Designing a minibinder against pantetheine-phosphate adenylyltransferase

The target is pantetheine-phosphate adenylyltransferase from Mycoplasmoides, an enzyme of coenzyme A biosynthesis. The site takes in a loop from Tyr39 to Thr44, a stretch from Asn73 through Phe76 into a helix bearing Ile79 and Leu83, and another helix running from Gln100 to Leu112.

Target sequence: MKTKKALFAGTFEIFHSGHVDVLLQAAGLFDFVYVAVSYNPYKTNASPIDERLERAQAKIAELKLTNVAVIKNNGFGVICARLNGCQYLVRGIRNVNDVQHELDLATRNQELEPTIRTVLLVAKNELRHTSSTNILTPKK

Starting binder, 85 residues in four helices: DDDDDDDDELSESDYRFLNEKSGIDEETRKTIDRLFRKHIRKIKRLIRKGEINQEAYEAAREKFMKNLDKNVGSKKLREAFYDLQ

All structures and outcomes here are computed, and none is measured. Each round is compared with the baseline, the best design up to that point.

Round 1. Binder Lys44 to Phe, together with Asn53 to Leu, comes out behind in the prediction. Lys44, on helix 2, only grazes target Glu111, and Asn53, in the following loop, grazes target Leu83. The variant cannot be placed with confidence. Making both residues hydrophobic brings no benefit, and such light contacts do not explain the loss.

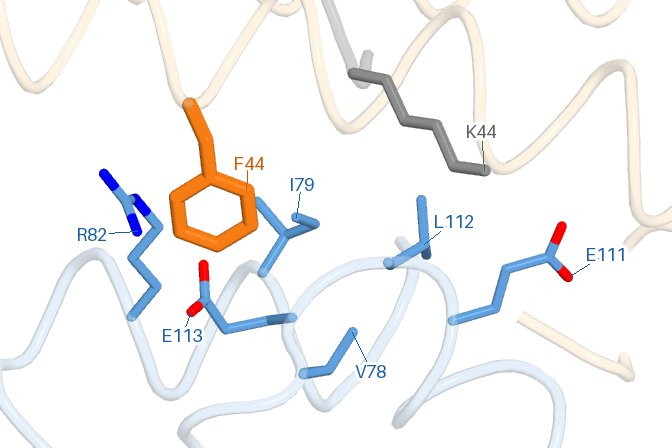
Binder Lys44 to Phe, laid onto the earlier pose near target Glu111 and Leu112, with the old side chain gray, the new one orange and target residues blue. Only one of the repeated predictions is pictured each time, with dashes for its possible hydrogen bonds; the text goes by what most predictions agree on, which may be fewer bonds.

Round 2. Swapping binder Met65 to Ile and Leu84 to Phe is computed to be strongly unfavorable. Met65, on helix 3, lies against target Pro41 and Tyr42, while Leu84, on helix 4, just reaches target His101. No reliable pose remains. A branched isoleucine may fit the loop less easily than flexible methionine, but the bulkier phenylalanine could equally be responsible.

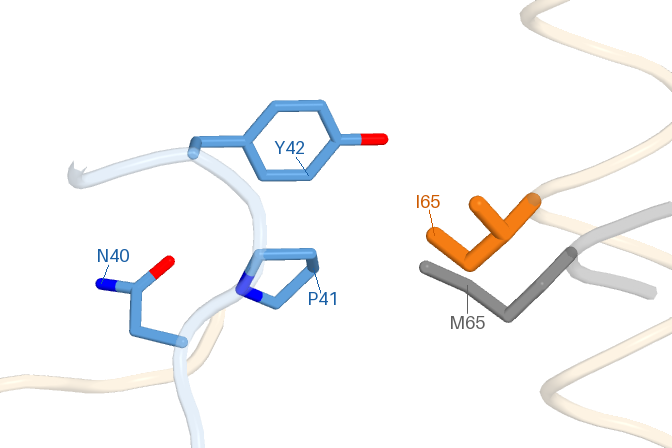
Binder Met65 to Ile beside target Asn40, Pro41 and Tyr42.

Round 3. Binder Leu77 to Ile comes out about level, so the baseline stays. The leucine, on helix 4, rests against target Tyr42, whereas isoleucine makes no consistent contact. The binder shifts and its Asp69 gains a hydrogen bond to that tyrosine, which may offset the lost packing.

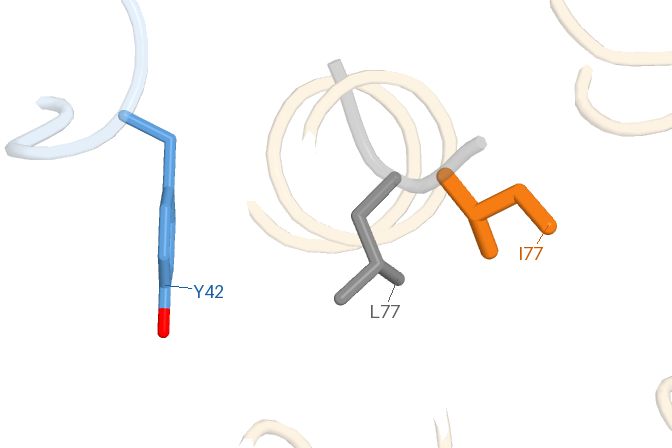
Binder Leu77 to Ile, shown with target Tyr42.

Round 4. The pairing of binder Phe36 to Glu with Glu58 to Thr falls far behind in the prediction. Phe36, on helix 2, sits against target Phe76 and Arg108, and Glu58, on helix 3, hydrogen-bonds to target Asn74. The variant has no dependable placement. Putting a carboxylate beside an aromatic ring is plausibly costly, even with an arginine nearby, though this round cannot separate the swaps.

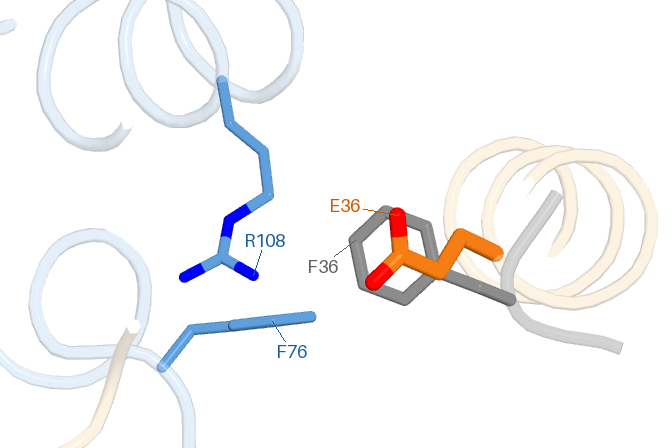
Binder Phe36 to Glu near target Phe76 and Arg108.

Round 5. Binder Phe36 to Leu plus Ile47 to Tyr is computed to be very unfavorable. Leucine keeps position 36 hydrophobic but removes the ring that meets target Phe76 and Arg108. Ile47, further along helix 2, brushes target Ile79, Arg82, Leu112 and Glu113, where a tyrosine might be crowded. The pose becomes uncertain, and either swap could be the cause.

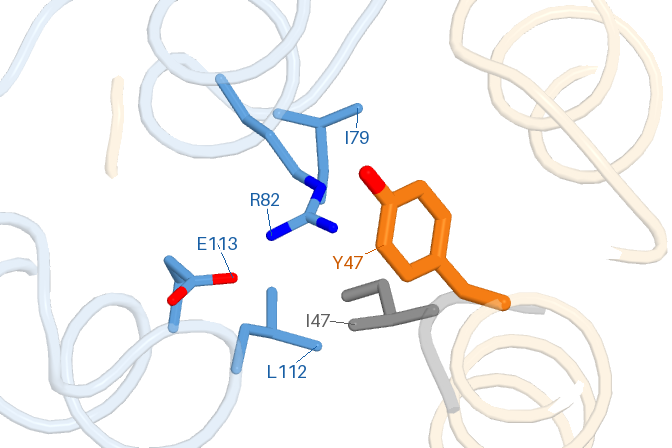
Binder Ile47 to Tyr, laid onto the earlier pose among target Ile79, Arg82, Leu112 and Glu113.

Round 6. With binder Glu58 to Asn, the prediction is essentially unchanged and the baseline is kept. The hydrogen bond to target Asn74 fades to a light touch, the pose shifts, and binder Gln85 finds the backbone of target Phe76. The Glu58 bond therefore looks dispensable, which points suspicion in round 4 toward position 36.

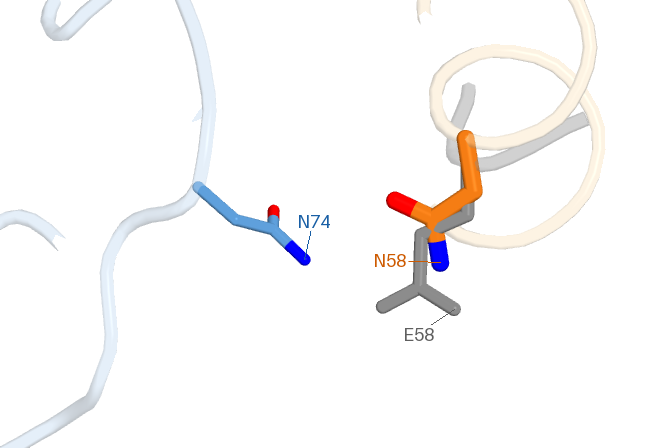
Binder Glu58 to Asn beside target Asn74.

Round 7. Binder Tyr57 to Leu and Arg61 to Trp together come out far behind. Both sit on helix 3. Tyr57 covers target Gly75, Phe76 and Ile79 and hydrogen-bonds to the Phe76 backbone, while Arg61 lies along target Asn74 and bonds to its backbone. The model no longer settles on a pose. Leucine has no polar group and tryptophan is large and rigid, so both may suit this exposed main chain poorly.

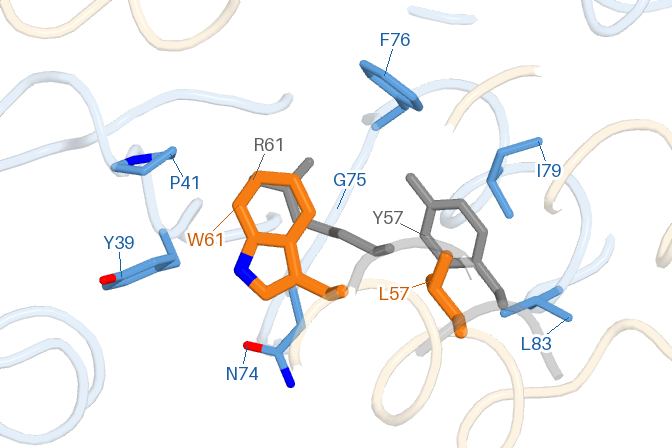
Binder Tyr57 to Leu and Arg61 to Trp near target Asn74, Gly75, Phe76 and Ile79.

Round 8. On its own, binder Ile40 to Ala is computed to be strongly unfavorable. The isoleucine extends from helix 2 to target Phe76 and Leu112, and without it the binder cannot be docked convincingly. Alanine presumably leaves a gap against this hydrophobic patch, and it may also weaken the binder's own helical packing.

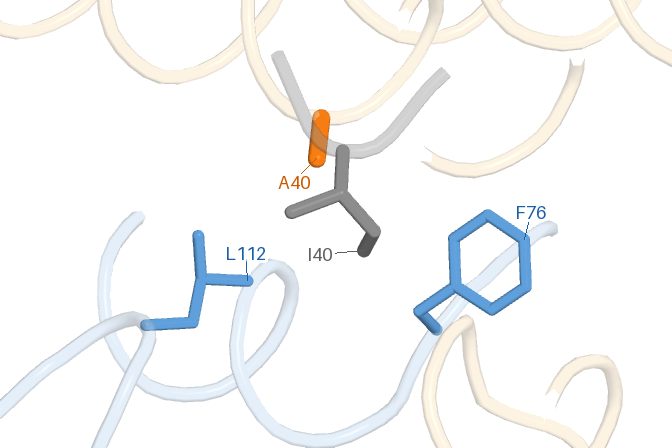
Binder Ile40 to Ala facing target Phe76 and Leu112.

Round 9. Binder Arg61 to Asn comes out far ahead in the prediction and becomes the baseline. Locally it gives up contact: the arginine bonds to the backbone of target Asn74, whereas asparagine only skims Asn74 and Gly75. As the pose shifts, binder Glu58 also loses its bond to Asn74, and binder Tyr57 leaves Gly75. In exchange, binder Leu68 and Asp69 close onto target Tyr42, with Asp69 adding a hydrogen bond. The likely reading is that a compact polar side chain lets helix 3 seat better against the Tyr42 loop.

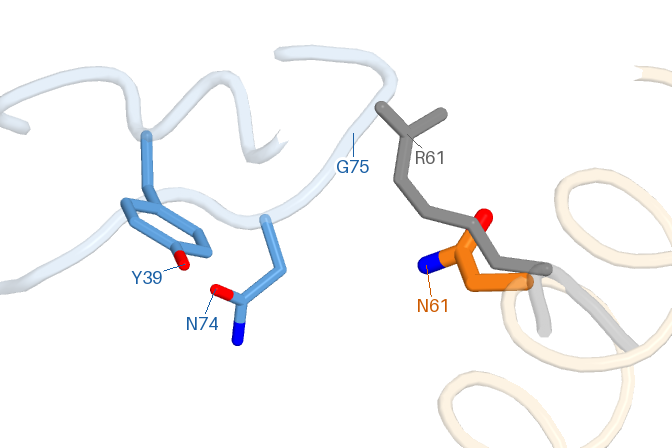
Binder Arg61 to Asn near target Tyr39, Asn74 and Gly75.

Round 10. Binder Asn53 to Ser is computed to be neutral and is not kept. Either residue merely grazes target Leu83. Binder Lys44 now meets target Leu112 and binder Tyr57 regains target Gly75, to no net effect. This peripheral loop position appears to accept either small polar residue.

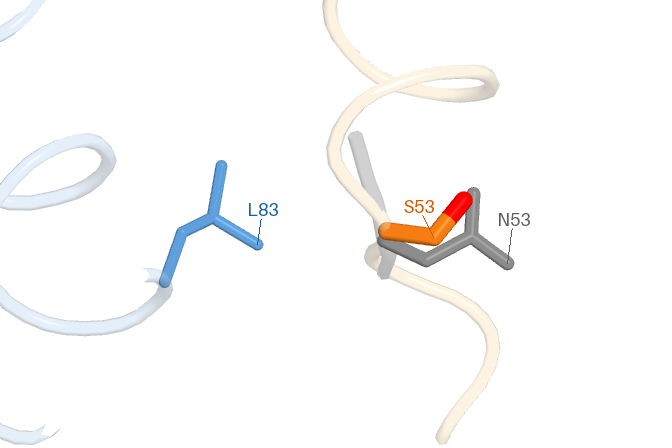
Binder Asn53 to Ser next to target Leu83.

Round 11. Binder Gln54 to Asn, combined with Arg78 to Lys, finishes about even with the baseline, which stands. Shortening residue 54, on helix 3, drops a faint contact with target Asn74 and keeps one with Leu83. On helix 4, lysine leans against target Tyr42 as arginine does, although binder Lys75 loses its contact with that ring. Either long basic side chain seems to serve at position 78.

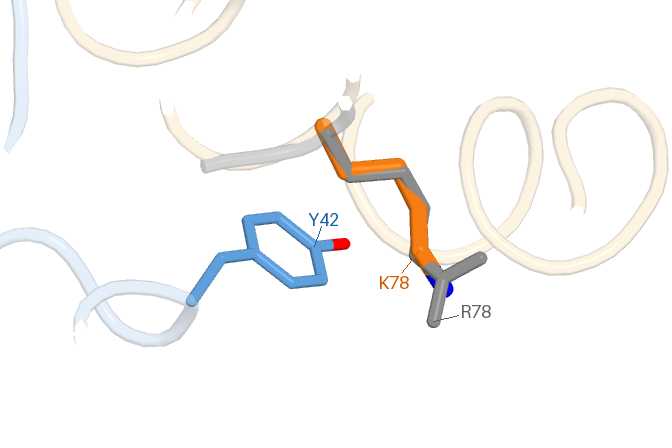
Binder Arg78 to Lys alongside target Tyr42.

Round 12. The prediction hardly moves for binder Asp83 to Glu, and aspartate stays. From helix 4 it forms a hydrogen bond to target Asn40 and a salt bridge to Lys43, while glutamate lies only loosely near those residues and Thr11. That these bonds can go at so little cost suggests that they contribute modestly, perhaps because water competes for them.

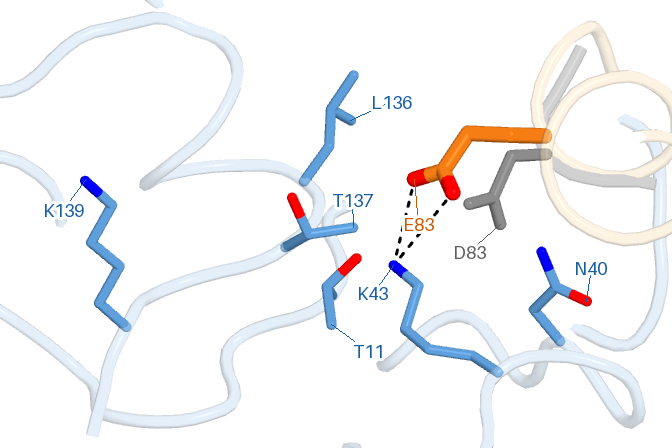
Binder Asp83 to Glu near target Thr11, Asn40 and Lys43.

Round 13. Binder Tyr57 to Phe is computed to be unfavorable. The ring touches more of the target, adding Gly75, Phe76 and Cys80 to Ile79 and Leu83, but the hydrogen bond to the Phe76 backbone goes with the hydroxyl. The pose shifts, and the binder's acidic N-terminus picks up polar contacts with target Ser38, Lys43 and Arg91. Meanwhile binder Ser11 loses target Asp104, and binder Asp14 and Phe36 lose target Arg108. The hydroxyl probably fixes the binder's register in a way that extra packing cannot replace.

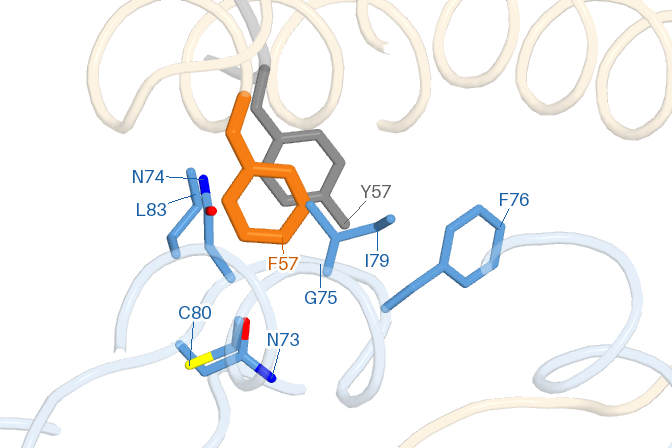
Binder Tyr57 to Phe among target Gly75, Phe76, Ile79, Cys80 and Leu83.

Round 14. Reversing a charge, binder Lys75 to Asp, comes out far behind. The lysine, on helix 4, lies against target Tyr42, and the short aspartate holds no stable contact. In the shifted pose binder Leu68 also leaves Tyr42, Ile43 leaves target Leu112, and Ser11 loses target Asp104. New contacts from binder Lys44 and Tyr57 do not compensate. The lysine's long aliphatic stem, and possibly its positive charge, seems well matched to the tyrosine ring.

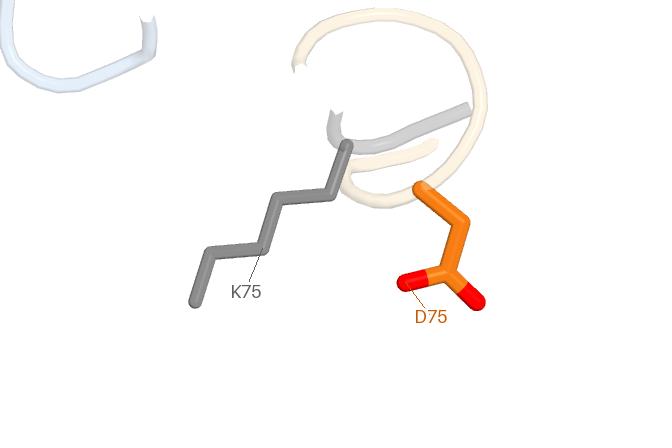
Binder Lys75 to Asp, with the old binder laid onto the new pose and no target residue near enough to draw.

Round 15. Binder Phe17 to Leu with Met65 to Ala is computed to be favorable, and both swaps enter the baseline. Phe17, on helix 1, has no lasting target contact, but leucine nestles against target Asp104, Leu105 and Arg108. Ala65 gives up methionine's contact with target Pro41 and keeps the backbone hydrogen bond to Tyr42. Nearby on the binder, Ser11 trades target Asp104 for Glu111, and Ser13 moves from Asp104 to Thr107. Binder Asp14 loses its salt bridge to Arg108 and ends up near the like charge of Glu111. Better packing of helix 1 may outweigh that cost, but neither swap is tested alone.

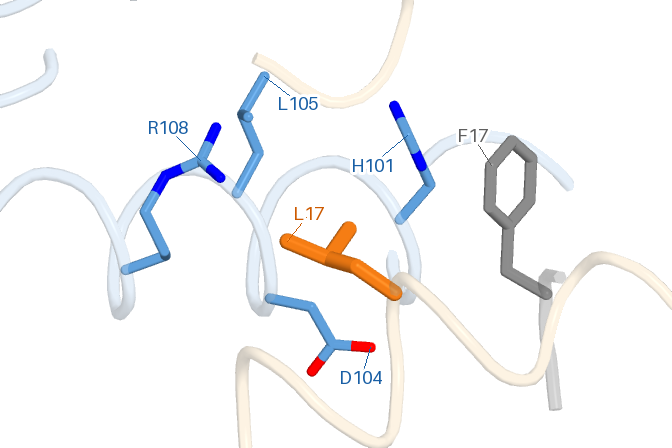
Binder Phe17 to Leu near target His101, Asp104, Leu105 and Arg108, with the old binder laid onto the new pose.

Round 16. Binder Asn53 to Ser and Asn61 to Ala leave the design far behind in the prediction. Ser53 still just touches target Leu83. In the current baseline Asn61 hydrogen-bonds to the backbone of target Asn74, and alanine loses that contact altogether. The binder's N-terminal contacts also rearrange, with Ser11 and Ser13 moving from target Glu111 and Thr107 toward Asp104 and His101. Since Ser53 is neutral on the earlier baseline, Ala61 is the likelier cause, implying that this position needs a polar group as well as modest size.

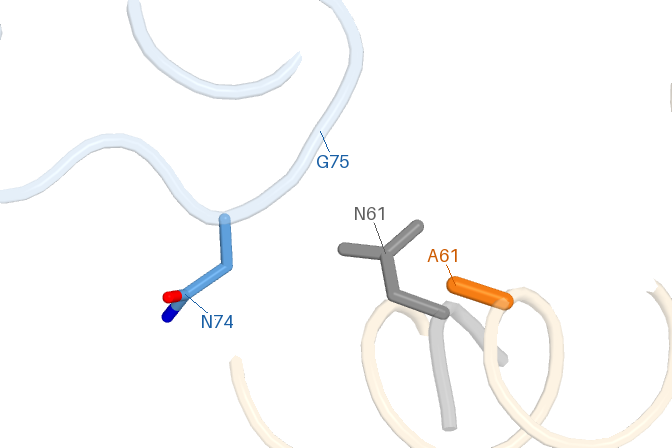
Binder Asn61 to Ala beside target Asn74 and Gly75.

Round 17. Binder Ala65 to Gln is computed to be strongly unfavorable. Glutamine retains the backbone bond to target Tyr42 and restores contact with Pro41, yet the binder adopts a different pose. The local contacts do not explain the loss. Methionine is tolerated here in earlier baselines, so size alone is a doubtful reason, and a polar amide may simply sit badly against the proline.

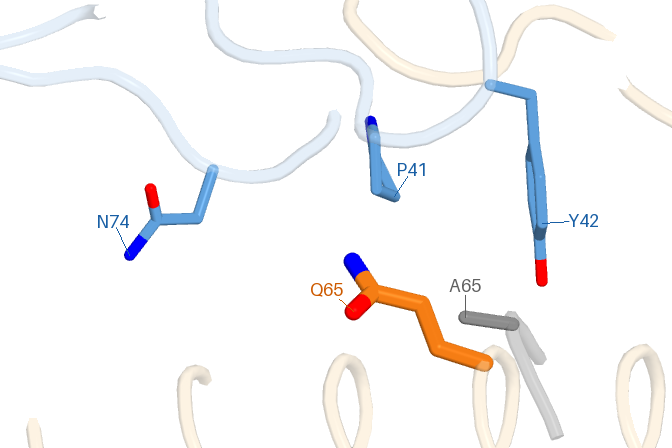
Binder Ala65 to Gln near target Pro41, Tyr42 and Asn74.

The best design is the one from round 15, carrying Phe17 to Leu, Arg61 to Asn and Met65 to Ala. It comes out far ahead of the start, with a confidently predicted interface.

Final sequence: DDDDDDDDELSESDYRLLNEKSGIDEETRKTIDRLFRKHIRKIKRLIRKGEINQEAYEAANEKFAKNLDKNVGSKKLREAFYDLQ

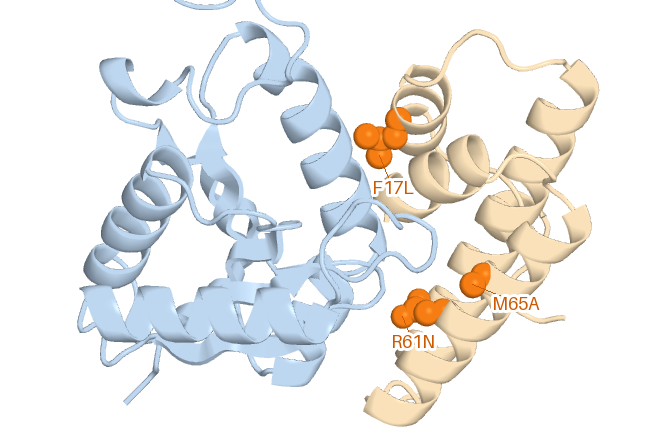
The final complex, with the target pale blue, the binder pale orange and the side chains that differ from the start as orange spheres.

For this target, the predictions favor hydrophobic cover over Phe76, Ile79 and Leu112, supplied by the binder's helix 2. Keep Ile40 there and, on weaker evidence, Phe36, although neither is among the final model's main contacts, where His39, Ile43, Lys44 and Ile47 meet this patch. The target backbone from Asn74 to Phe76 calls for hydrogen-bonding partners, namely tyrosine at binder position 57 and a compact asparagine at 61. Target Tyr42 is best surrounded by binder Leu68, Asp69, Lys75 and a long basic residue at 78. Leucine at 17, against the target's Asp104 helix, and alanine at 65 are favored as a pair.

Conservative swaps at binder positions 53, 54, 58, 77, 78 and 83 change the predictions little. What they disfavor is trimming Ile40 to alanine, removing the Tyr57 hydroxyl, and placing aspartate at 75, glutamine at 65 or, probably, alanine at 61.